A nanobody against a tRNA-binding protein

Our starting design is a nanobody that sits across strands, loops and a short helix of a tRNA-binding protein from Alphaproteobacteria. The structures and outcomes that follow are all computed, with each design judged at its predicted interface, and nothing is measured.

Here is the target: MPDFFDIELRVGEIVKAETFAEAKKPAYKLWINFGAALGIKTSSAQITSLYTTQMLIGKLVIAVTNLEPKQVGPFISEVLLLGVDGKNDGDIILIAPDDKADIGNRVH

And here is the starting nanobody: EVQLVESGGGLVQTGDSLRLSCAASGSTSGIKMMAWFRQAPGKQRELVARVRSSGSTYYADFAKVRFTISRDTAKQTVYLQMSSLRPEDTAVYYCAVRVSDTLYWGQGTQVTVSS

Backbone model:
Amino acid sequence: MPDFFDIELRVGEIVKAETFAEAKKPAYKLWINFGAALGIKTSSAQITSLYTTQMLIGKLVIAVTNLEPKQVGPFISEVLLLGVDGKNDGDIILIAPDDKADIGNRVH
Amino acid sequence: EVQLVESGGGLVQTGDSLRLSCAASGSTSGIKMMAWFRQAPGKQRELVARVRSSGSTYYADFAKVRFTISRDTAKQTVYLQMSSLRPEDTAVYYCAVRVSDTLYWGQGTQVTVSS
């Protein structure tokens, strides 16, 4: 069985979001604040069906933070946001902590 | 529904300071974040700084040294103290607040910095 604790999951806050025109499927480029120690990390996310870029600013998320960076076209994706399927095909609902969670804290 | 009123913009010279204010009214319970954005002509609107209900602050790189965000919780007002202003700071500055999954916007206040 994979060891869950080898994966680092942390609270982040989306501070910038842009349409990712170069992506094969509809996606956003995201800049996510993980606090002073980790700083800003980037992600490519296919979450355009339920979220506009404006809805995402200031939103708390949970992300995997210990992956090797991945080149996605001209963009580097450093973290992976957690989400679940929504009602319709292509819907992704982001997993988030309660609002009082501290940015950068690790899931345990 | 939340209403936002910005004030404090104007025409200033390089090196000057300005203090922007934004008062929130209406259904202000549940405000999770108050923020300042700016939009220069021909550019996308960009985050300048935000303060969360916890008091935690975040600043864009260009703002970290010269700008200070603060909040008066009793007045539901957010401030942006801008110092050492430069011509590239010229923009419409927008107040924004997040309630649940909705980001509410003010009408904006113009800041113009002449050389």
């Amino acid at each position: 069985m994979p060891d869950f604790f080898d994966i680092e999951l942390r609270v982040g806050e989306i501070v910038k979001a842009e349409t990712f025109a170069e992506a094969k499927k509809p996606a956003y480029k995201l800049w996510i604040n993980f606090g002073a120690a980790l700083g800003i990390k980037t992600s490519s996310a296919q979450i355009t069906s339920l979220y506009t870029t404006q809805m995402l600013i200031g939103k708390l998320v949970i992300a995997v933070t210990n992956l090797e960076p991945k080149q996605v076209g001209p963009f580097i994706s450093e973290v992976l946001l957690l989400g679940v399927d929504g009602k319709n095909d292509g819907d992704i609902i982001l997993i988030a902590p309660d609002d009082k969670a501290d940015i950068g804290n690790r899931v345990h | 529904e939340v209403q936002l009123v910005e004030s404090g913009g104007g025409l200033v010279q390089t090196g000057d300071s300005l203090r922007l204010s934004c008062a929130a009214s209406g259904s202000t319970s549940g405000i999770k974040m108050m923020a300042w954005f700016r939009q220069a002509p021909g550019k996308q609107r960009e985050l300048v700084a935000r303060v969360r209900s916890s008091g935690s602050t975040y600043y864009a790189d260009f703002a970290k040294v010269r700008f200070t965000i603060s909040r008066d919780t009793a007045k539901q007002t957010v401030y942006l103290q801008m110092s050492s202003l430069r011509p590239e700071d010229t923009a419409v500055y927008y107040c924004a607040v997040r309630v649940s999954d909705t980001l509410y916007w003010g009408q904006g206040t113009q800041v113009t910095v002449s050389s």

Both chains are numbered sequentially, without an antibody numbering scheme. In the binder's CDR2, Arg50 and Arg52 form salt bridges with target Glu13, while Tyr58 rests against target Val15, Asn33 and Ile40. From CDR1, Lys32 pairs with target Asp99 and Met33 lies against target Gly58. From CDR3, Arg98 hydrogen-bonds to the backbone of target Met55 and Ile57, and Asp101 pairs with target Lys59. The framework's Phe37 and Leu47 meet target Ile57 and Val15, respectively.

We begin with phenylalanine in place of the binder's Tyr58 and glycine in place of its Ser100. The pair is predicted to be tolerated, with no gain. The ring still covers target Val15, Asn33 and Ile40, so the hydroxyl seems dispensable, and position 100 makes no lasting contact either way. The starting design remains the running best.

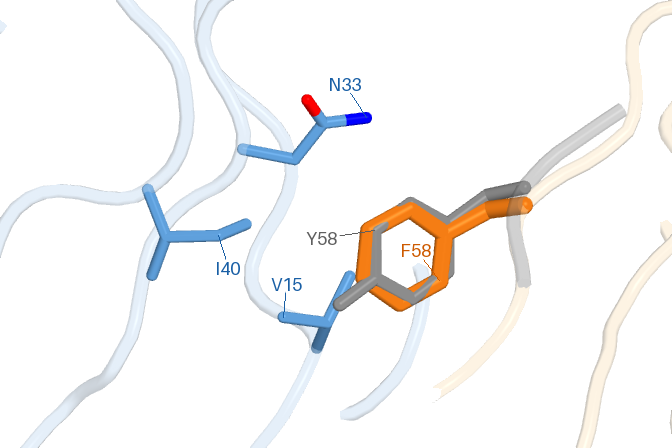
Phenylalanine in place of Tyr58 near target Val15, Asn33 and Ile40, with the old side chain gray, the new one orange and target residues blue. Here and below, any dashes link polar atoms that lie close in one sampled model; the text goes by what most predictions agree on, which may be fewer bonds.

Next come lysine in place of Arg50 and leucine in place of Arg52, both in CDR2. This is a far poorer predicted binder, with no reliable placement on the target. Both arginines pair with target Glu13, and Arg52 also hydrogen-bonds to the backbone of target Gly58. Leucine can do neither, though this design cannot apportion the blame.

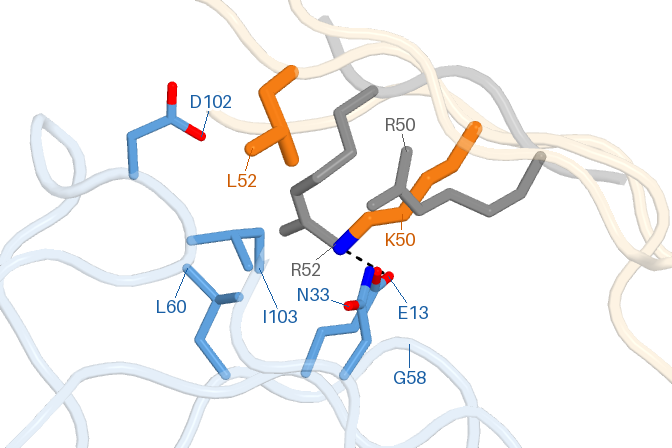
Lysine and leucine in place of Arg50 and Arg52, near target Glu13, Gly58 and Leu60.

Tryptophan in place of the binder's Arg98 is predicted to be severely damaging. The hydrogen bonds to the backbone of target Met55 and Ile57 disappear, and the ring only grazes that stretch. Binder Tyr58 also loses touch with target Ile40, suggesting that the rigid ring unsettles the wider fit.

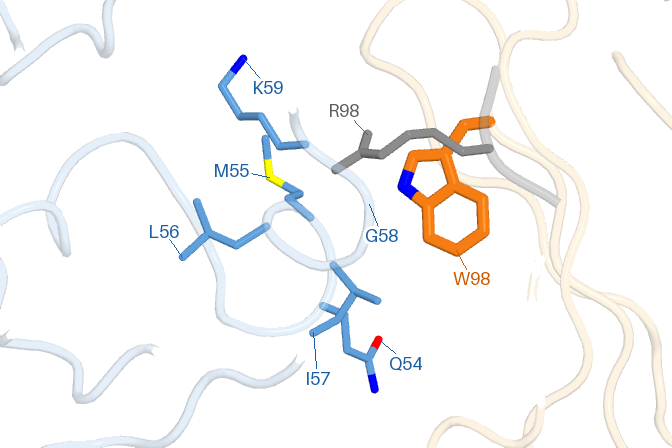
Tryptophan in place of Arg98, beside target Gln54 through Lys59.

With threonine in place of Arg98 and glutamate in place of Asp101, both in CDR3, we get a much poorer predicted binder. Threonine makes no lasting contact and is probably too short to reach the target backbone. Glutamate keeps the negative charge, yet the salt bridge to target Lys59 fades to a glancing touch.

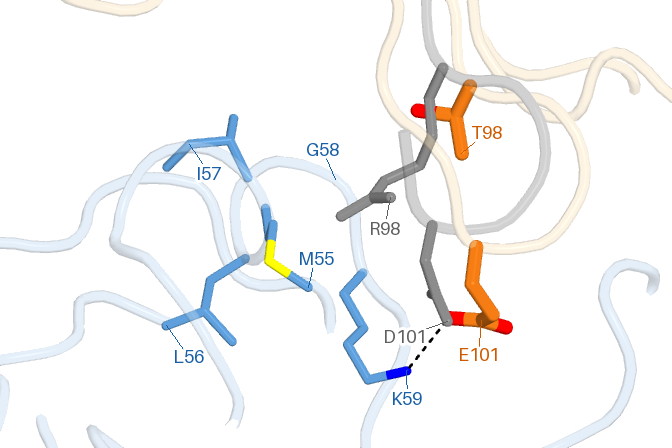
Threonine and glutamate in place of Arg98 and Asp101, near target Met55, Ile57 and Lys59.

Now take histidine in place of the binder's Lys32 and isoleucine in place of its Asp101. Together they are predicted to be very damaging, and the docking becomes uncertain. The original residues form salt bridges with target Asp99 and Lys59, respectively, and we cannot tell which substitution costs more.

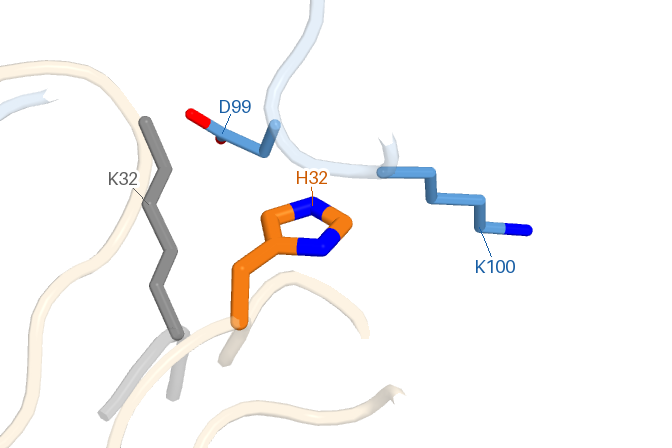
Histidine in place of Lys32, near target Asp99 and Lys100.

Arginine in place of the binder's Tyr58 gives a far poorer predicted binder that finds no convincing position. Tyrosine lays a flat ring over target Val15, Asn33 and Ile40, a largely nonpolar patch that probably suits a flexible, charged side chain badly.

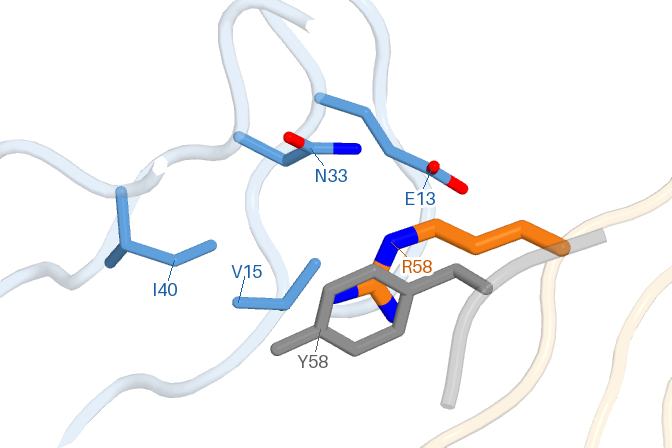
Arginine in place of Tyr58, near target Val15, Asn33 and Ile40.

What about lysine in place of the binder's Arg50, on its own? It is predicted to be highly damaging, leaving no dependable model of the complex. Charge alone appears insufficient at target Glu13, where arginine's longer reach and forked tip may matter. This substitution could by itself account for the earlier loss with both arginines replaced.

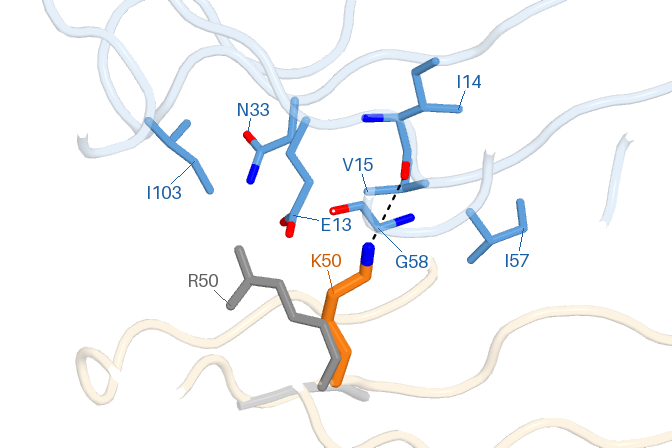
Lysine in place of Arg50, with target Glu13 and Val15 nearby.

Serine in place of Met33, in CDR1, makes a much poorer predicted binder, with its placement in doubt. Methionine lies against target Gly58, which has no side chain and so allows a close approach. Small, polar serine presumably leaves that space unfilled.

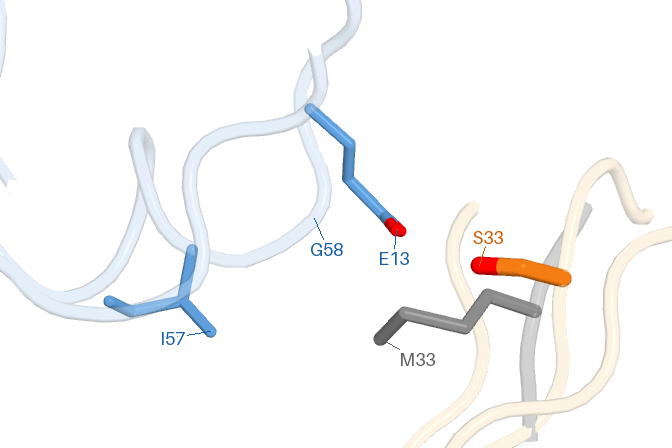
Serine in place of Met33, near target Glu13, Ile57 and Gly58.

Lysine in place of the binder's Tyr58 is predicted to be strongly damaging. As with arginine, no trustworthy arrangement emerges, which reinforces the inference that target Val15 and Ile40 favor a ring over a positive charge.

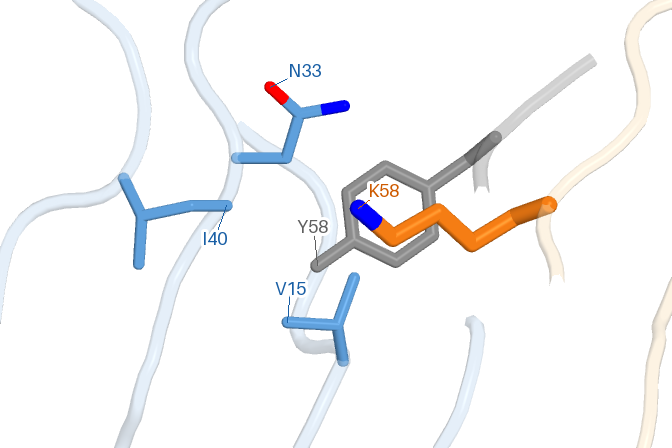
Lysine in place of Tyr58, near target Val15, Asn33 and Ile40.

Lysine in place of the binder's Arg98 yields a better predicted binder, and it becomes the running best. Lysine keeps the hydrogen bonds to the backbone of target Met55 and Ile57, where its compact charged tip may fit more neatly among the carbonyl oxygens. Some packing is lost, including that of framework Phe37 and Leu47, so the contacts do not fully explain the gain.

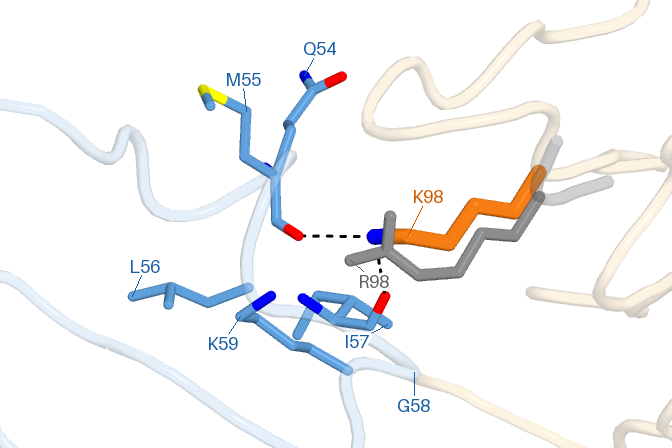
Lysine in place of Arg98, beside target Met55, Ile57 and their neighbors.

Glutamine in place of that new Lys98 is predicted to be very damaging, and the nanobody can no longer be placed with any assurance. Glutamine can donate hydrogen bonds, but it is shorter and neutral. The backbone at target Met55 and Ile57 seems to want both reach and positive charge.

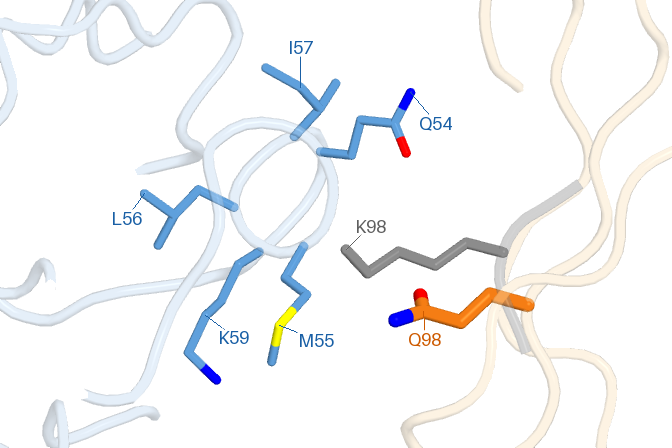
Glutamine in place of Lys98, near target Met55 and Ile57.

Aspartate in place of Gly30, in CDR1, is predicted to be neutral. Neither residue holds on to the target. Elsewhere, binder Leu47 and Leu103 pick up contacts with target Val15 and Ile57 to no net benefit, and the running best stands.

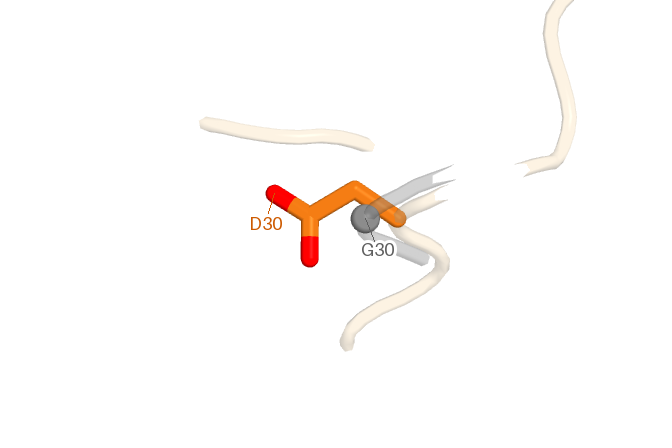
Aspartate in place of Gly30, with no target residue close enough to draw.

With methionine in place of the binder's Arg52, we have a far poorer predicted binder and no credible docking. In the running best, this arginine pairs with target Glu13 and Asp99, hydrogen-bonds to the backbone of target Gly58 and leans on target Leu60. Methionine might supply the packing, so the missing polar bonds are the likely cost.

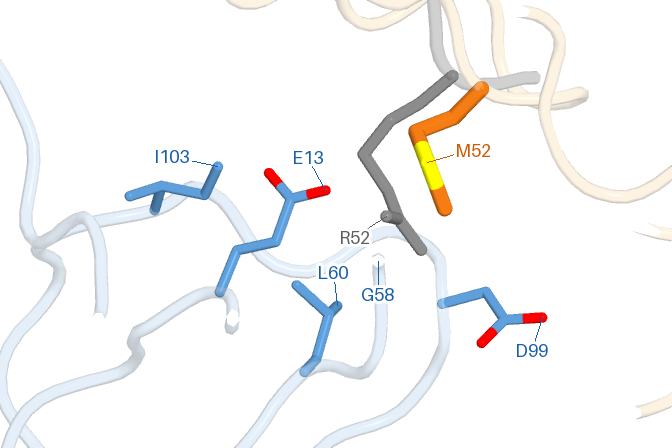
Methionine in place of Arg52, among target Glu13, Gly58, Leu60 and Asp99.

Tryptophan in place of the binder's Tyr58, with glycine in place of its Ser100, is predicted to be advantageous. Both carry forward into the running best. The larger ring covers the same target Val15, Asn33 and Ile40, perhaps more fully, and framework Phe37 and Leu47 regain their contacts. Glycine stays clear of the target and brought no gain alongside phenylalanine, which points toward tryptophan, although neither substitution is tested alone.

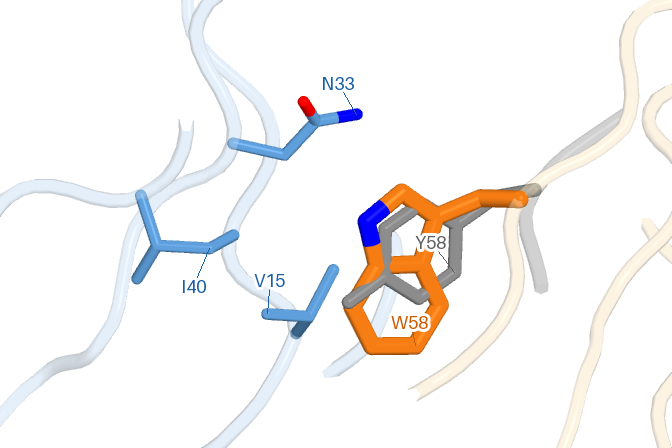
Tryptophan in place of Tyr58, near target Val15, Asn33 and Ile40.

Next we have tyrosine in place of the binder's Met33 and proline in place of its Asp101. The result is a much poorer predicted binder whose position is unresolved. Tyrosine may be too bulky against target Gly58. Asp101 only skims target Met55 and Lys59 at this stage, but proline could distort CDR3, so either might be responsible.

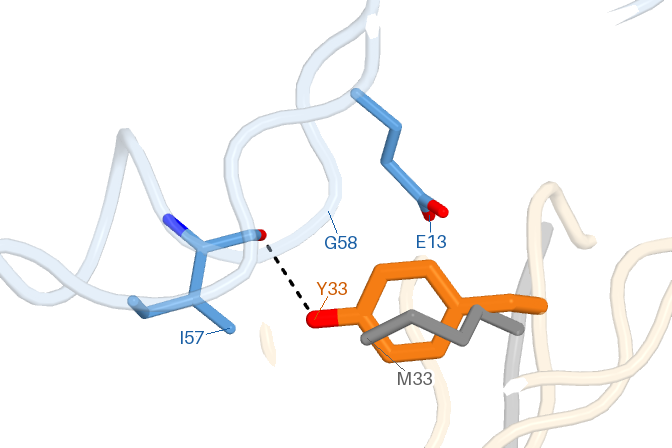
Tyrosine in place of Met33, near target Glu13, Ile57 and Gly58.

Threonine in place of Ser54 and isoleucine in place of Thr57, both in CDR2, produce a better predicted binder, and both join the running best. Neither original residue has a lasting target contact. The new threonine just brushes target Asp99 and Lys100, while the isoleucine stays off the interface. The contacts explain little here, though branched side chains might steady the loop.

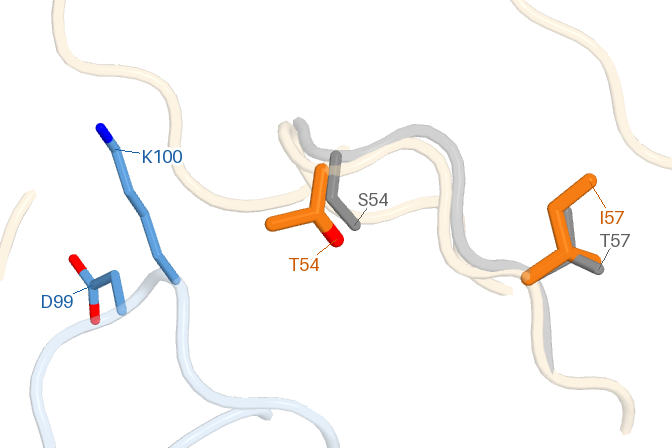
Threonine and isoleucine in place of Ser54 and Thr57, with target Asp99 and Lys100.

Serine in place of the binder's Lys32, with aspartate in place of its Ser56, is predicted to be tolerated but leaves the running best unchanged. The salt bridge to target Asp99 dwindles to a faint contact, and position 56 only skirts target Ile103, as before. That bridge therefore looks dispensable, unless the aspartate somehow compensates.

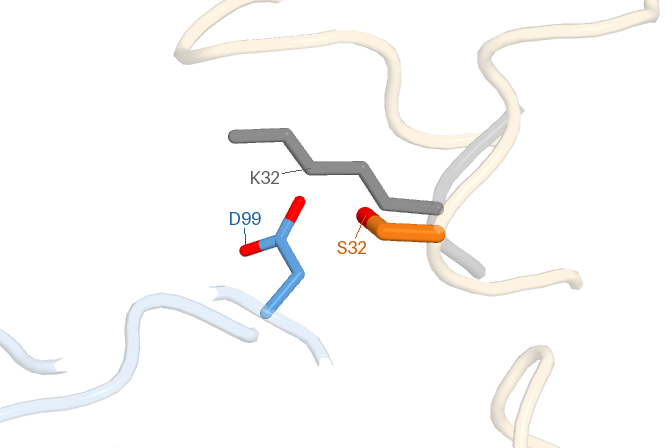
Serine in place of Lys32, beside target Asp99.

Glycine in place of the binder's Lys32 and histidine in place of its Asp101 make a poorer predicted binder. Glycine gives up the salt bridge to target Asp99, which binder Arg52 takes over. Histidine loses the bridge to target Lys59 and most of the packing against target Met55. Given the serine result, losing Asp101 seems the likelier cause, but glycine could also loosen CDR1.

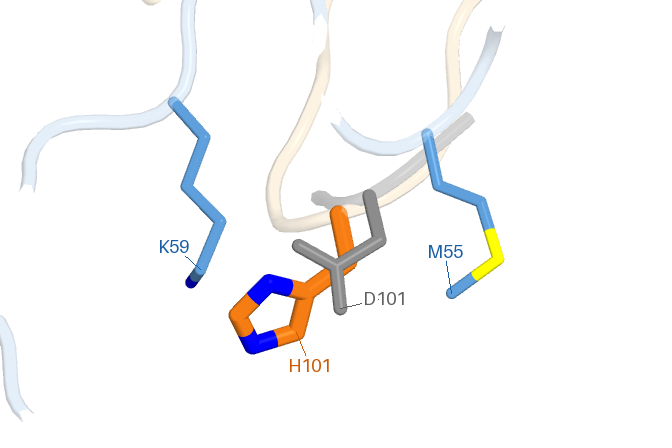
Histidine in place of Asp101, near target Met55 and Lys59.

The best design overall carries Thr54, Ile57, Trp58, Lys98 and Gly100. It is a far better predicted binder than the start, and its interface is modelled with confidence.

Its sequence is: EVQLVESGGGLVQTGDSLRLSCAASGSTSGIKMMAWFRQAPGKQRELVARVRSTGSIWYADFAKVRFTISRDTAKQTVYLQMSSLRPEDTAVYYCAVKVGDTLYWGQGTQVTVSS

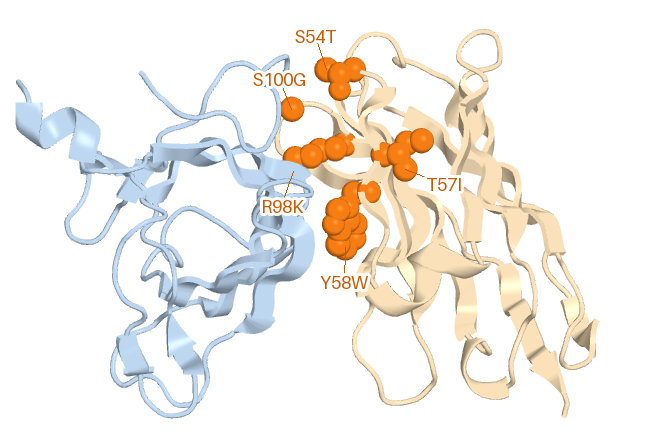
The whole final complex, with the target pale blue, the binder pale orange and side chains that differ from the start as orange spheres.

So what does this target want? The predictions favor arginines at binder positions 50 and 52, facing target Glu13, and an aromatic ring at 58 over target Val15, Asn33 and Ile40, with tryptophan in the best design. At binder position 98 they favor a long, positive side chain, lysine ahead of arginine, reaching the backbone of target Met55 and Ile57. They support keeping binder Met33 against target Gly58, and probably binder Asp101 opposite target Lys59, although that aspartate is never changed alone. Binder positions 30, 32, 56 and 100 appear more forgiving. The predictions argue against a positive charge at 58, serine at 33, neutral residues at 52 or 98, and even the seemingly mild lysine in place of Arg50.